User: The target is F420-non-reducing hydrogenase iron-sulfur subunit D, from unclassified Methanomassiliicoccales.

Target sequence: MIVCYCCSRSGMPAALSALEGGGLDDVVLREVPCAGAVEQWDVLRSFRQGAEGVLIVGCLLENCAHHYGSEVAARRSVVLERTVMEVGLAQGRVAMVHLAEHQASRFRKAVEDMRASIREGGQA

Starting nanobody binder, numbered sequentially: QVQLVESGGGLVQPGGRLRLSCAASGFTSSNYIMQWYRQSPGTERELVAAILVSIGPKDYGDSVKGRFTISRDNAKTTVYLEMNSLKPEDTATYYCSAFRGLRNYWGRGTQVTVSS

Predicted complex (target, then binder):
Amino acid sequence: MIVCYCCSRSGMPAALSALEGGGLDDVVLREVPCAGAVEQWDVLRSFRQGAEGVLIVGCLLENCAHHYGSEVAARRSVVLERTVMEVGLAQGRVAMVHLAEHQASRFRKAVEDMRASIREGGQA
Amino acid sequence: QVQLVESGGGLVQPGGRLRLSCAASGFTSSNYIMQWYRQSPGTERELVAAILVSIGPKDYGDSVKGRFTISRDNAKTTVYLEMNSLKPEDTATYYCSAFRGLRNYWGRGTQVTVSS
Repeated sequence: MIVCYCCSRSGMPAALSALEGGGLDDVVLREVPCAGAVEQWDVLRSFRQGAEGVLIVGCLLENCAHHYGSEVAARRSVVLERTVMEVGLAQGRVAMVHLAEHQASRFRKAVEDMRASIREGGQA
Repeated sequence: QVQLVESGGGLVQPGGRLRLSCAASGFTSSNYIMQWYRQSPGTERELVAAILVSIGPKDYGDSVKGRFTISRDNAKTTVYLEMNSLKPEDTATYYCSAFRGLRNYWGRGTQVTVSS
């Protein structure tokens, strides 16, 4: 199960378009006003509830309506990955992707990369 | 085996104070989340408080902010919930819960009753 926190402007449209293509039954979408609104406790709760990986899906840095939202989320993603490791999870269980609203293929790529990280980090 | 043992529950008057303890054993390190949940009859379990045991960050449910404090001992094997300004609506079974490595662990619970 991969939980995707998708911003309303870019992440949700791209993710919904990707879901129409099928093959993403392991994906759960959670809409957020911006990627910067995702906090460490939201991510940790997702893992407690059955997530094996968490994607944070924000807008392109130069196209963000809140110029700080995607940059804040990117820095927070590094801190979140350290925190996730502090609860015994492997590296790569939290990741950030930046995309435009029409980039469904980029969303699919991010999911595939997360699937690979889950497979590789599941048993070390 | 991981074991979580709650203690410190009881009967207290409104406005009173209690301290709950959760003793964790069977973990090889302090790399886990410890949480307090509570449940009243006919309701779903409610998050009360959480702590990243190794590094210390804390989170609280809205209904207990400013009244309850989560903490840990120096050895990081016991987590506490200090409950102040207790109200009748705080009456519930309180569970400690741990999360590590995609696994959830639960204690058996301790009863807290706030009544005149």

Expert: All structures and binding effects here are computed, not measured.

User: The first design puts glycine in place of Asn31, which rests against target Glu86, and threonine in place of Lys58, which grazes target Trp41. Beneficial, detrimental or neutral?

Expert: Predicted to be beneficial, so both edits stay. Binder Thr58 makes a backbone hydrogen bond to Trp41. Gly31 hardly touches the target, but binder Arg100 gains a hydrogen bond to Glu86's backbone, perhaps because glycine leaves room. Either edit could be responsible.

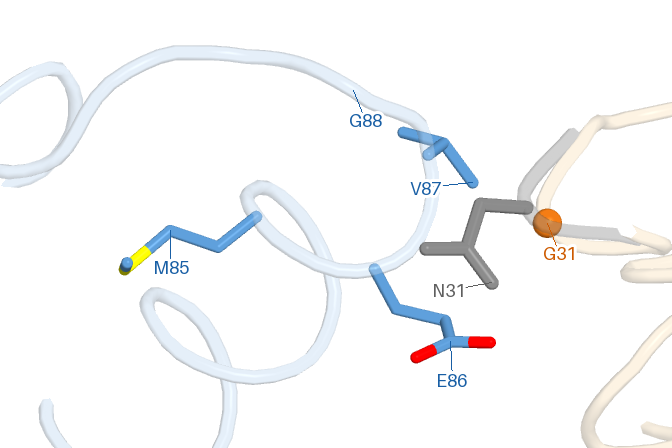
Glycine (orange) in place of Asn31 (gray), beside target Glu86 and Val87 (blue). In every panel, a dashed line is a polar contact in that particular model; the text counts only contacts that most of the models share.

User: Next come tyrosine in place of Gly31, threonine in place of Pro57 and isoleucine in place of Asp59. Pro57 grazes target Gln40 and Trp41; Asp59 touches Trp41 and salt-bridges target Arg45. Could this weaken binding?

Expert: Yes, predicted binding falls sharply. No reliable pose emerges, so blaming the removed charge is only a guess.

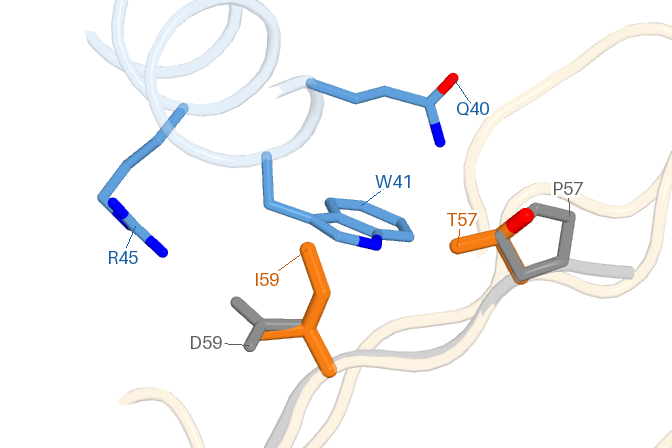
Isoleucine in place of Asp59 and threonine in place of Pro57, overlaid on the earlier pose near target Trp41 and Arg45.

User: Does binding strengthen with leucine in place of Pro57, lysine in place of Thr58 and aspartate in place of Asn104, which hydrogen-bonds to target Arg48's backbone?

Expert: No, it is expected to weaken. Leu57 meets target Gln40 and Trp41, but the hydrogen bonds from binder positions 58 and 104 disappear, as does binder Leu52's packing, probably outweighing that gain.

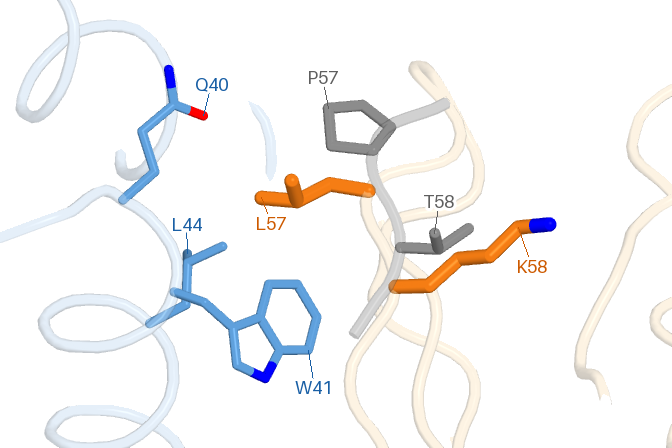
Leucine in place of Pro57 and lysine in place of Thr58, near target Gln40 and Trp41.

User: How would you categorise glycine in place of the salt-bridging Asp59, with asparagine in place of Gly101, whose backbone bonds to target Val87's?

Expert: Affinity-reducing, by prediction. Asn101 keeps that bond, but Gly59 loses the salt bridge and most contact with target Trp41, a plausible cause.

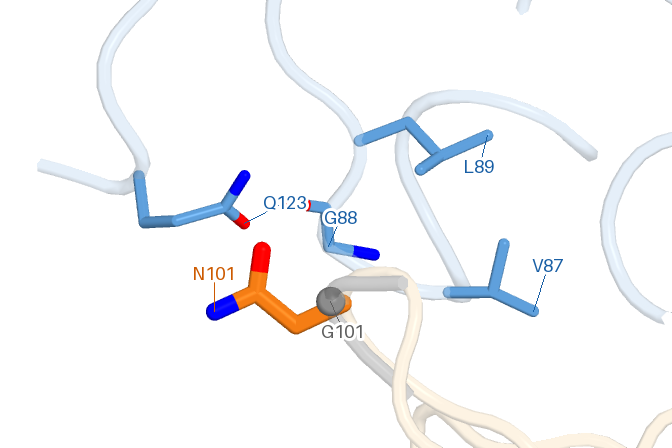
Asparagine in place of Gly101, near target Val87 and Leu89.

User: Take threonine in place of Ile51, which grazes target Trp41, and leucine in place of Phe99, which lies against target Phe47, Arg48 and Leu89. Does this outperform the best design so far?

Expert: It is predicted to underperform badly, with no dependable pose. Leucine may cover that patch less well than an aromatic ring.

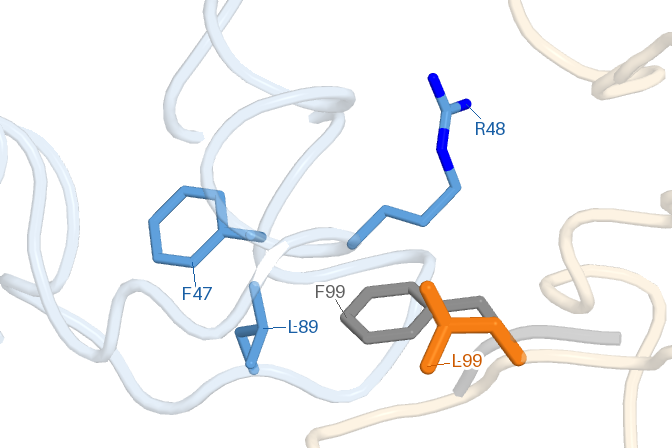
Leucine in place of Phe99, near target Phe47, Arg48 and Leu89.

User: Which label fits methionine in place of Gly31, which skims target Glu86 and Val87, with isoleucine in place of Ala50, which touches target Trp41?

Expert: Strongly detrimental in the prediction, without a trustworthy pose. Branched isoleucine might crowd Trp41, though methionine could also contribute.

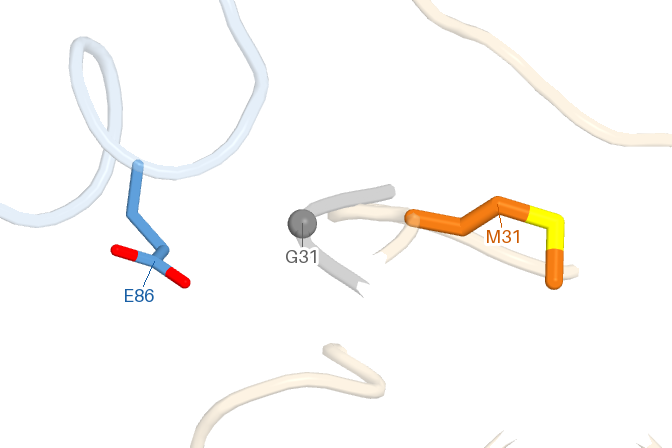
Methionine in place of Gly31, overlaid on the earlier pose near target Glu86.

User: Consider serine in place of Gln35, which hydrogen-bonds to target Arg48, and serine in place of Ile55, which leans on target Glu86. Could this weaken the interaction?

Expert: Unlikely; modelled binding strengthens, and both edits carry forward. The serines make only faint contact, so the contacts don't explain the gain. A small polar residue may suit charged Glu86 better than isoleucine.

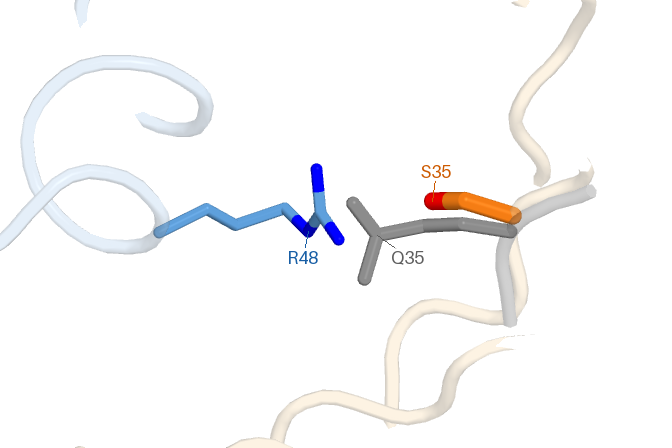
Serine in place of Gln35, near target Arg48.

User: Now valine in place of Leu52, which touches target Trp41, and glutamine in place of Arg100, which bonds to target Glu86's backbone and covers Val87 and Gly88. Does the hold strengthen?

Expert: No, computed binding weakens. Val52 still reaches Trp41, but Gln100 loses the bond and most packing, possibly because it is shorter.

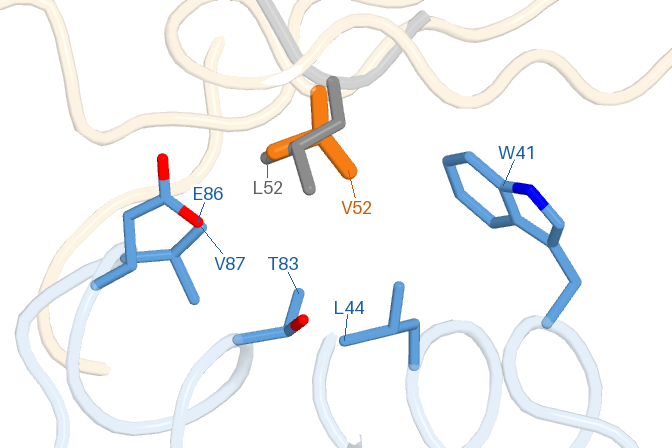
Valine in place of Leu52, near target Trp41 and Leu44.

User: Categorise tryptophan in place of Ile51, at target Trp41's edge, with phenylalanine in place of the hydrogen-bonding Arg100.

Expert: Predicted to be severely affinity-reducing, with no credible pose. Phenylalanine's side chain cannot donate that bond, and tryptophan may be too bulky.

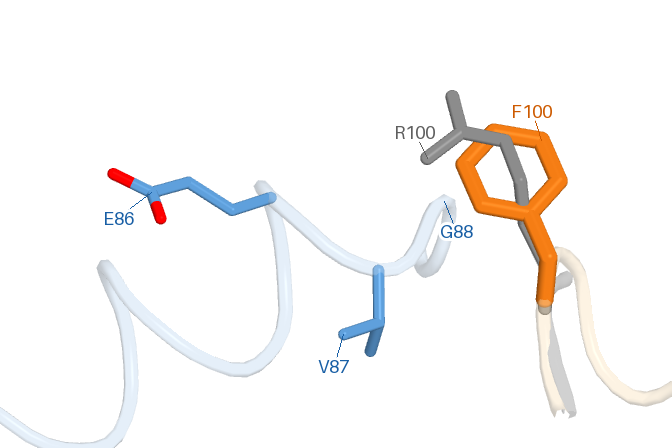
Phenylalanine in place of Arg100, near target Glu86, Val87 and Gly88.

User: Next are tyrosine in place of Gly31, leucine in place of Ile33 and glutamine in place of Ser35. Ile33 contacts target Trp41, Leu44 and Arg48; the others only skim the target. Does this beat the best design so far?

Expert: It is predicted to, and all three edits stay. Tyr31 lies against target Glu86, Leu33 keeps Leu44, Gln35 bonds to Arg48, and binder Tyr32 pairs backbones with Glu86. These apparently outweigh losing the hydrogen bonds of binder Ser54 and Thr58 and the salt bridge of Asp59. Tyr31 and Gln35 both appeared in poorer designs, so context matters.

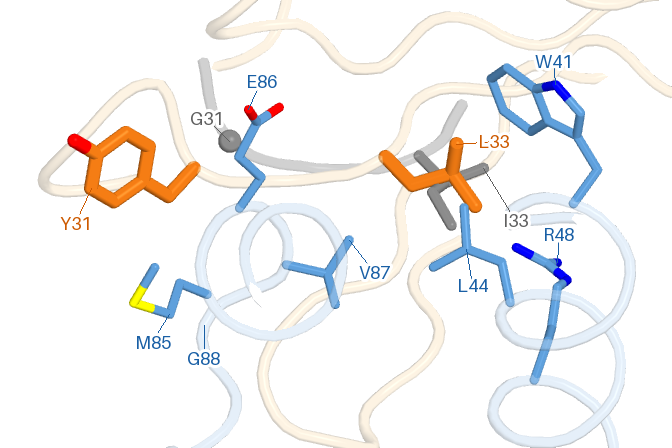
Leucine in place of Ile33 and tyrosine in place of Gly31, near target Leu44 and Glu86.

User: Choose a label for glycine in place of Phe99, now against target Phe47, Arg48 and Val87, with alanine in place of Arg100, against target Gly88.

Expert: Highly detrimental, by prediction. No reliable pose remains, plausibly because two large contacting side chains are gone.

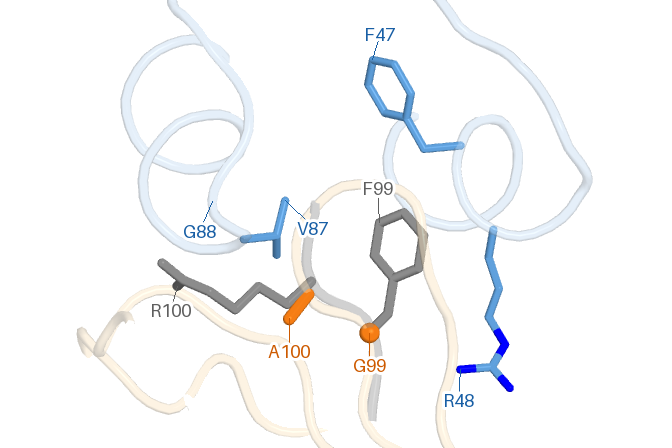
Glycine in place of Phe99 and alanine in place of Arg100, overlaid on the earlier pose near target Phe47 and Gly88.

User: Could binding weaken with phenylalanine in place of Tyr32, target Glu86's backbone partner, and isoleucine in place of Leu33, which touches target Leu44?

Expert: Yes, that is expected. Phe32 keeps the backbone bond and Ile33 touches more residues, but binder Asn104 loses its bond to target Arg48's backbone, which may matter more.

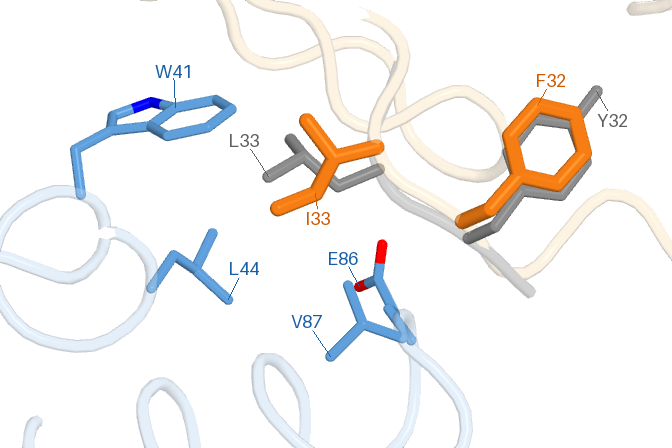
Isoleucine in place of Leu33 and phenylalanine in place of Tyr32, near target Leu44 and Glu86.

User: Take leucine in place of Tyr31, isoleucine in place of Leu33 and alanine in place of Asp59. The old residues touch target Glu86, Leu44 and Trp41, respectively. Does binding strengthen?

Expert: No, predicted binding is far weaker. Without a dependable pose, contacts cannot say why.

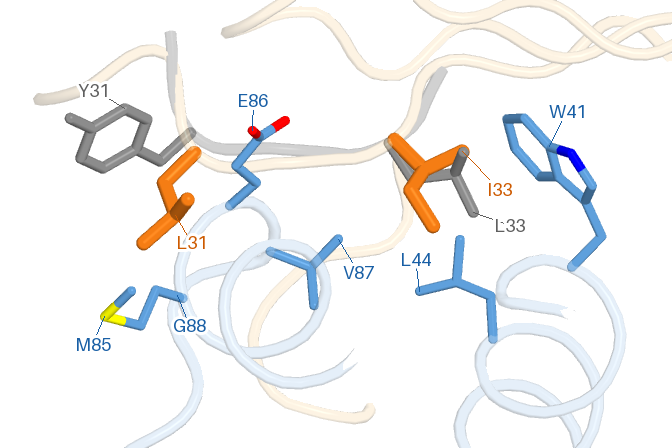
Leucine in place of Tyr31 and isoleucine in place of Leu33, overlaid on the earlier pose near target Leu44 and Glu86.

User: Categorise asparagine in place of Ser55, now hydrogen-bonded to target Glu86, with aspartate in place of Asn104, bonded to target Arg48's backbone and side chain.

Expert: Strongly affinity-reducing in the model. Asp104 salt-bridges Arg48 but lacks asparagine's donor for a backbone carbonyl, and Asn55 loses the Glu86 bond. Charge pairing seemingly cannot compensate.

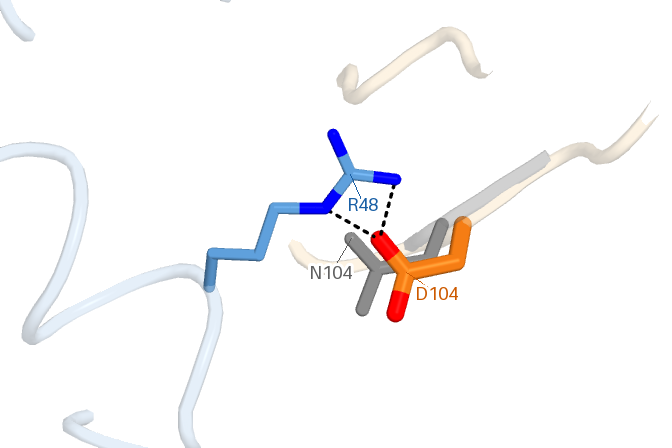
Aspartate in place of Asn104, near target Arg48.

User: Now glutamine in place of both Ser97 and Ala98, and tryptophan in place of Arg100. Ser97 bonds to target Arg48, Ala98 grazes it, and Arg100 touches target Gly88. Does this outperform the best design so far?

Expert: It is predicted to underperform. Trp100 covers target Val87 and Gly88, but Gln98 makes no lasting contact and Gln97 loses the bond, perhaps being too long.

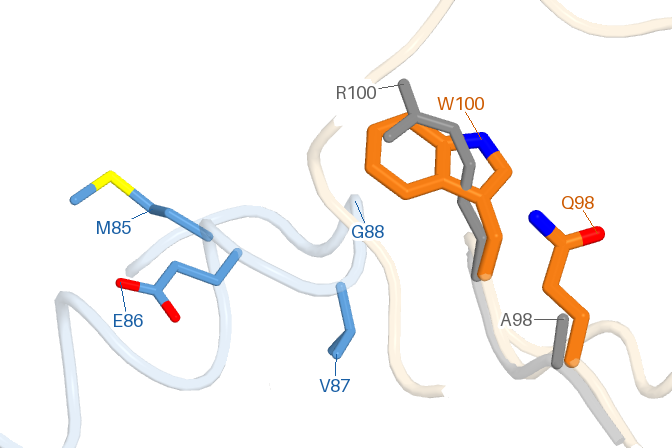
Tryptophan in place of Arg100 and glutamine in place of Ala98, with target Val87 and Gly88.

User: Which label suits threonine in place of Ser29, which has no stable target contact, and lysine in place of Thr58, now just brushing target Trp41?

Expert: Neutral, by prediction, and neither is kept. Their contacts are unchanged, suggesting both positions are peripheral in this design.

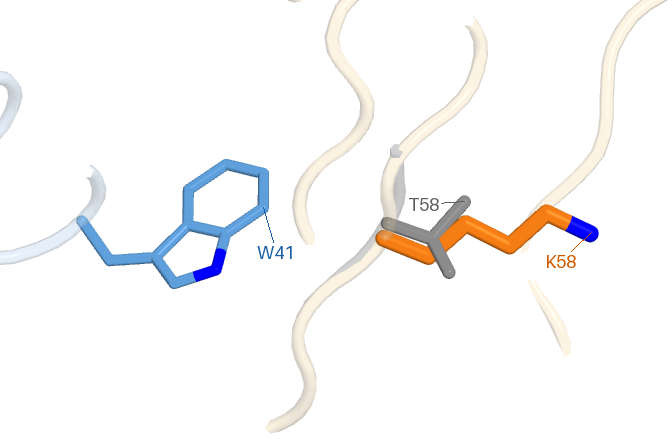
Lysine in place of Thr58, near target Trp41.

User: Could binding suffer with aspartate in place of Tyr32, backbone-bonded to target Glu86, and glutamate in place of Asp59, against target Trp41?

Expert: Yes, a large loss is predicted. Glu59 salt-bridges target Arg45, but Asp32 touches Glu86 without the backbone bond. The neighbouring negative charges may repel.

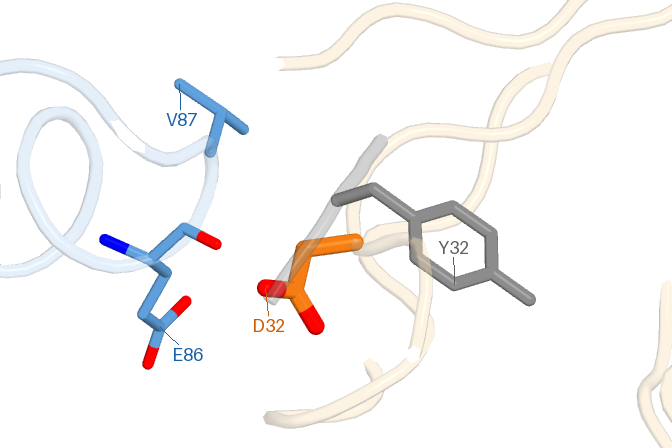
Aspartate in place of Tyr32, near target Glu86 and Val87.

User: Does the hold tighten with threonine in place of Tyr31, against target Glu86, and isoleucine in place of Leu102, against target Leu89?

Expert: No, modelled binding is much weaker. Ile102 keeps Leu89 and adds target Gln123, but Thr31 only skims Glu86 and binder Tyr32 loses its backbone bond, the likelier cause.

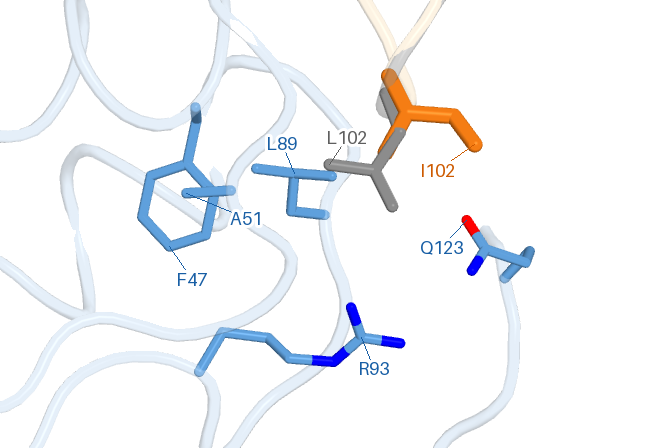
Isoleucine in place of Leu102, near target Leu89 and Gln123.

User: Which design is best overall?

Expert: The one with tyrosine in place of Asn31, leucine in place of Ile33, serine in place of Ile55 and threonine in place of Lys58. It is predicted to bind far better than the start, with a confidently modelled interface.

Its sequence: QVQLVESGGGLVQPGGRLRLSCAASGFTSSYYLMQWYRQSPGTERELVAAILVSSGPTDYGDSVKGRFTISRDNAKTTVYLEMNSLKPEDTATYYCSAFRGLRNYWGRGTQVTVSS

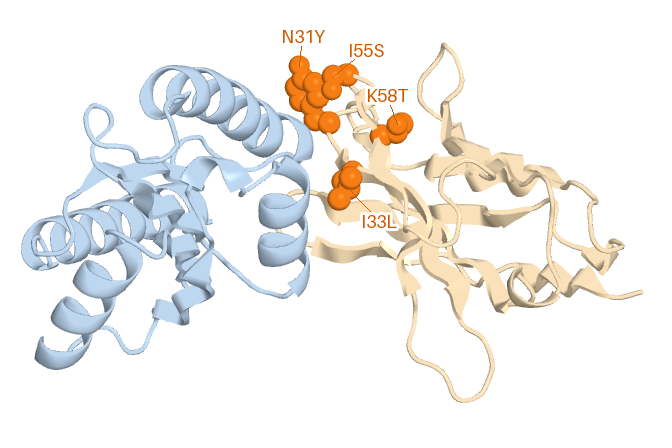
The final complex, with the target pale blue, the binder pale orange and side chains that differ from the start as orange spheres.

User: What does this target want from a binder?

Expert: The predictions favor neutral hydrogen-bonding side chains around target Arg48: binder Gln35, Tyr37, Ser97 and Asn104. At target Glu86, they favor binder Tyr31's ring, a small polar Ser55 and Tyr32's backbone bond, while binder Gly101 pairs backbones with target Val87.

For packing, they favor aromatic Phe99 on target Phe47, Arg48 and Val87, aliphatic Leu33 and Leu102 on target Leu44 and Leu89, and long Arg100 over target Gly88. Binder Ala50, Leu52, Pro57 and Asp59 surround target Trp41.

They argue against aspartate at binder positions 32 and 104, added bulk at 50 and 97, shrinking Phe99, and replacing Arg100 or Asp59. Because every design combines edits, these single-position preferences remain inferences.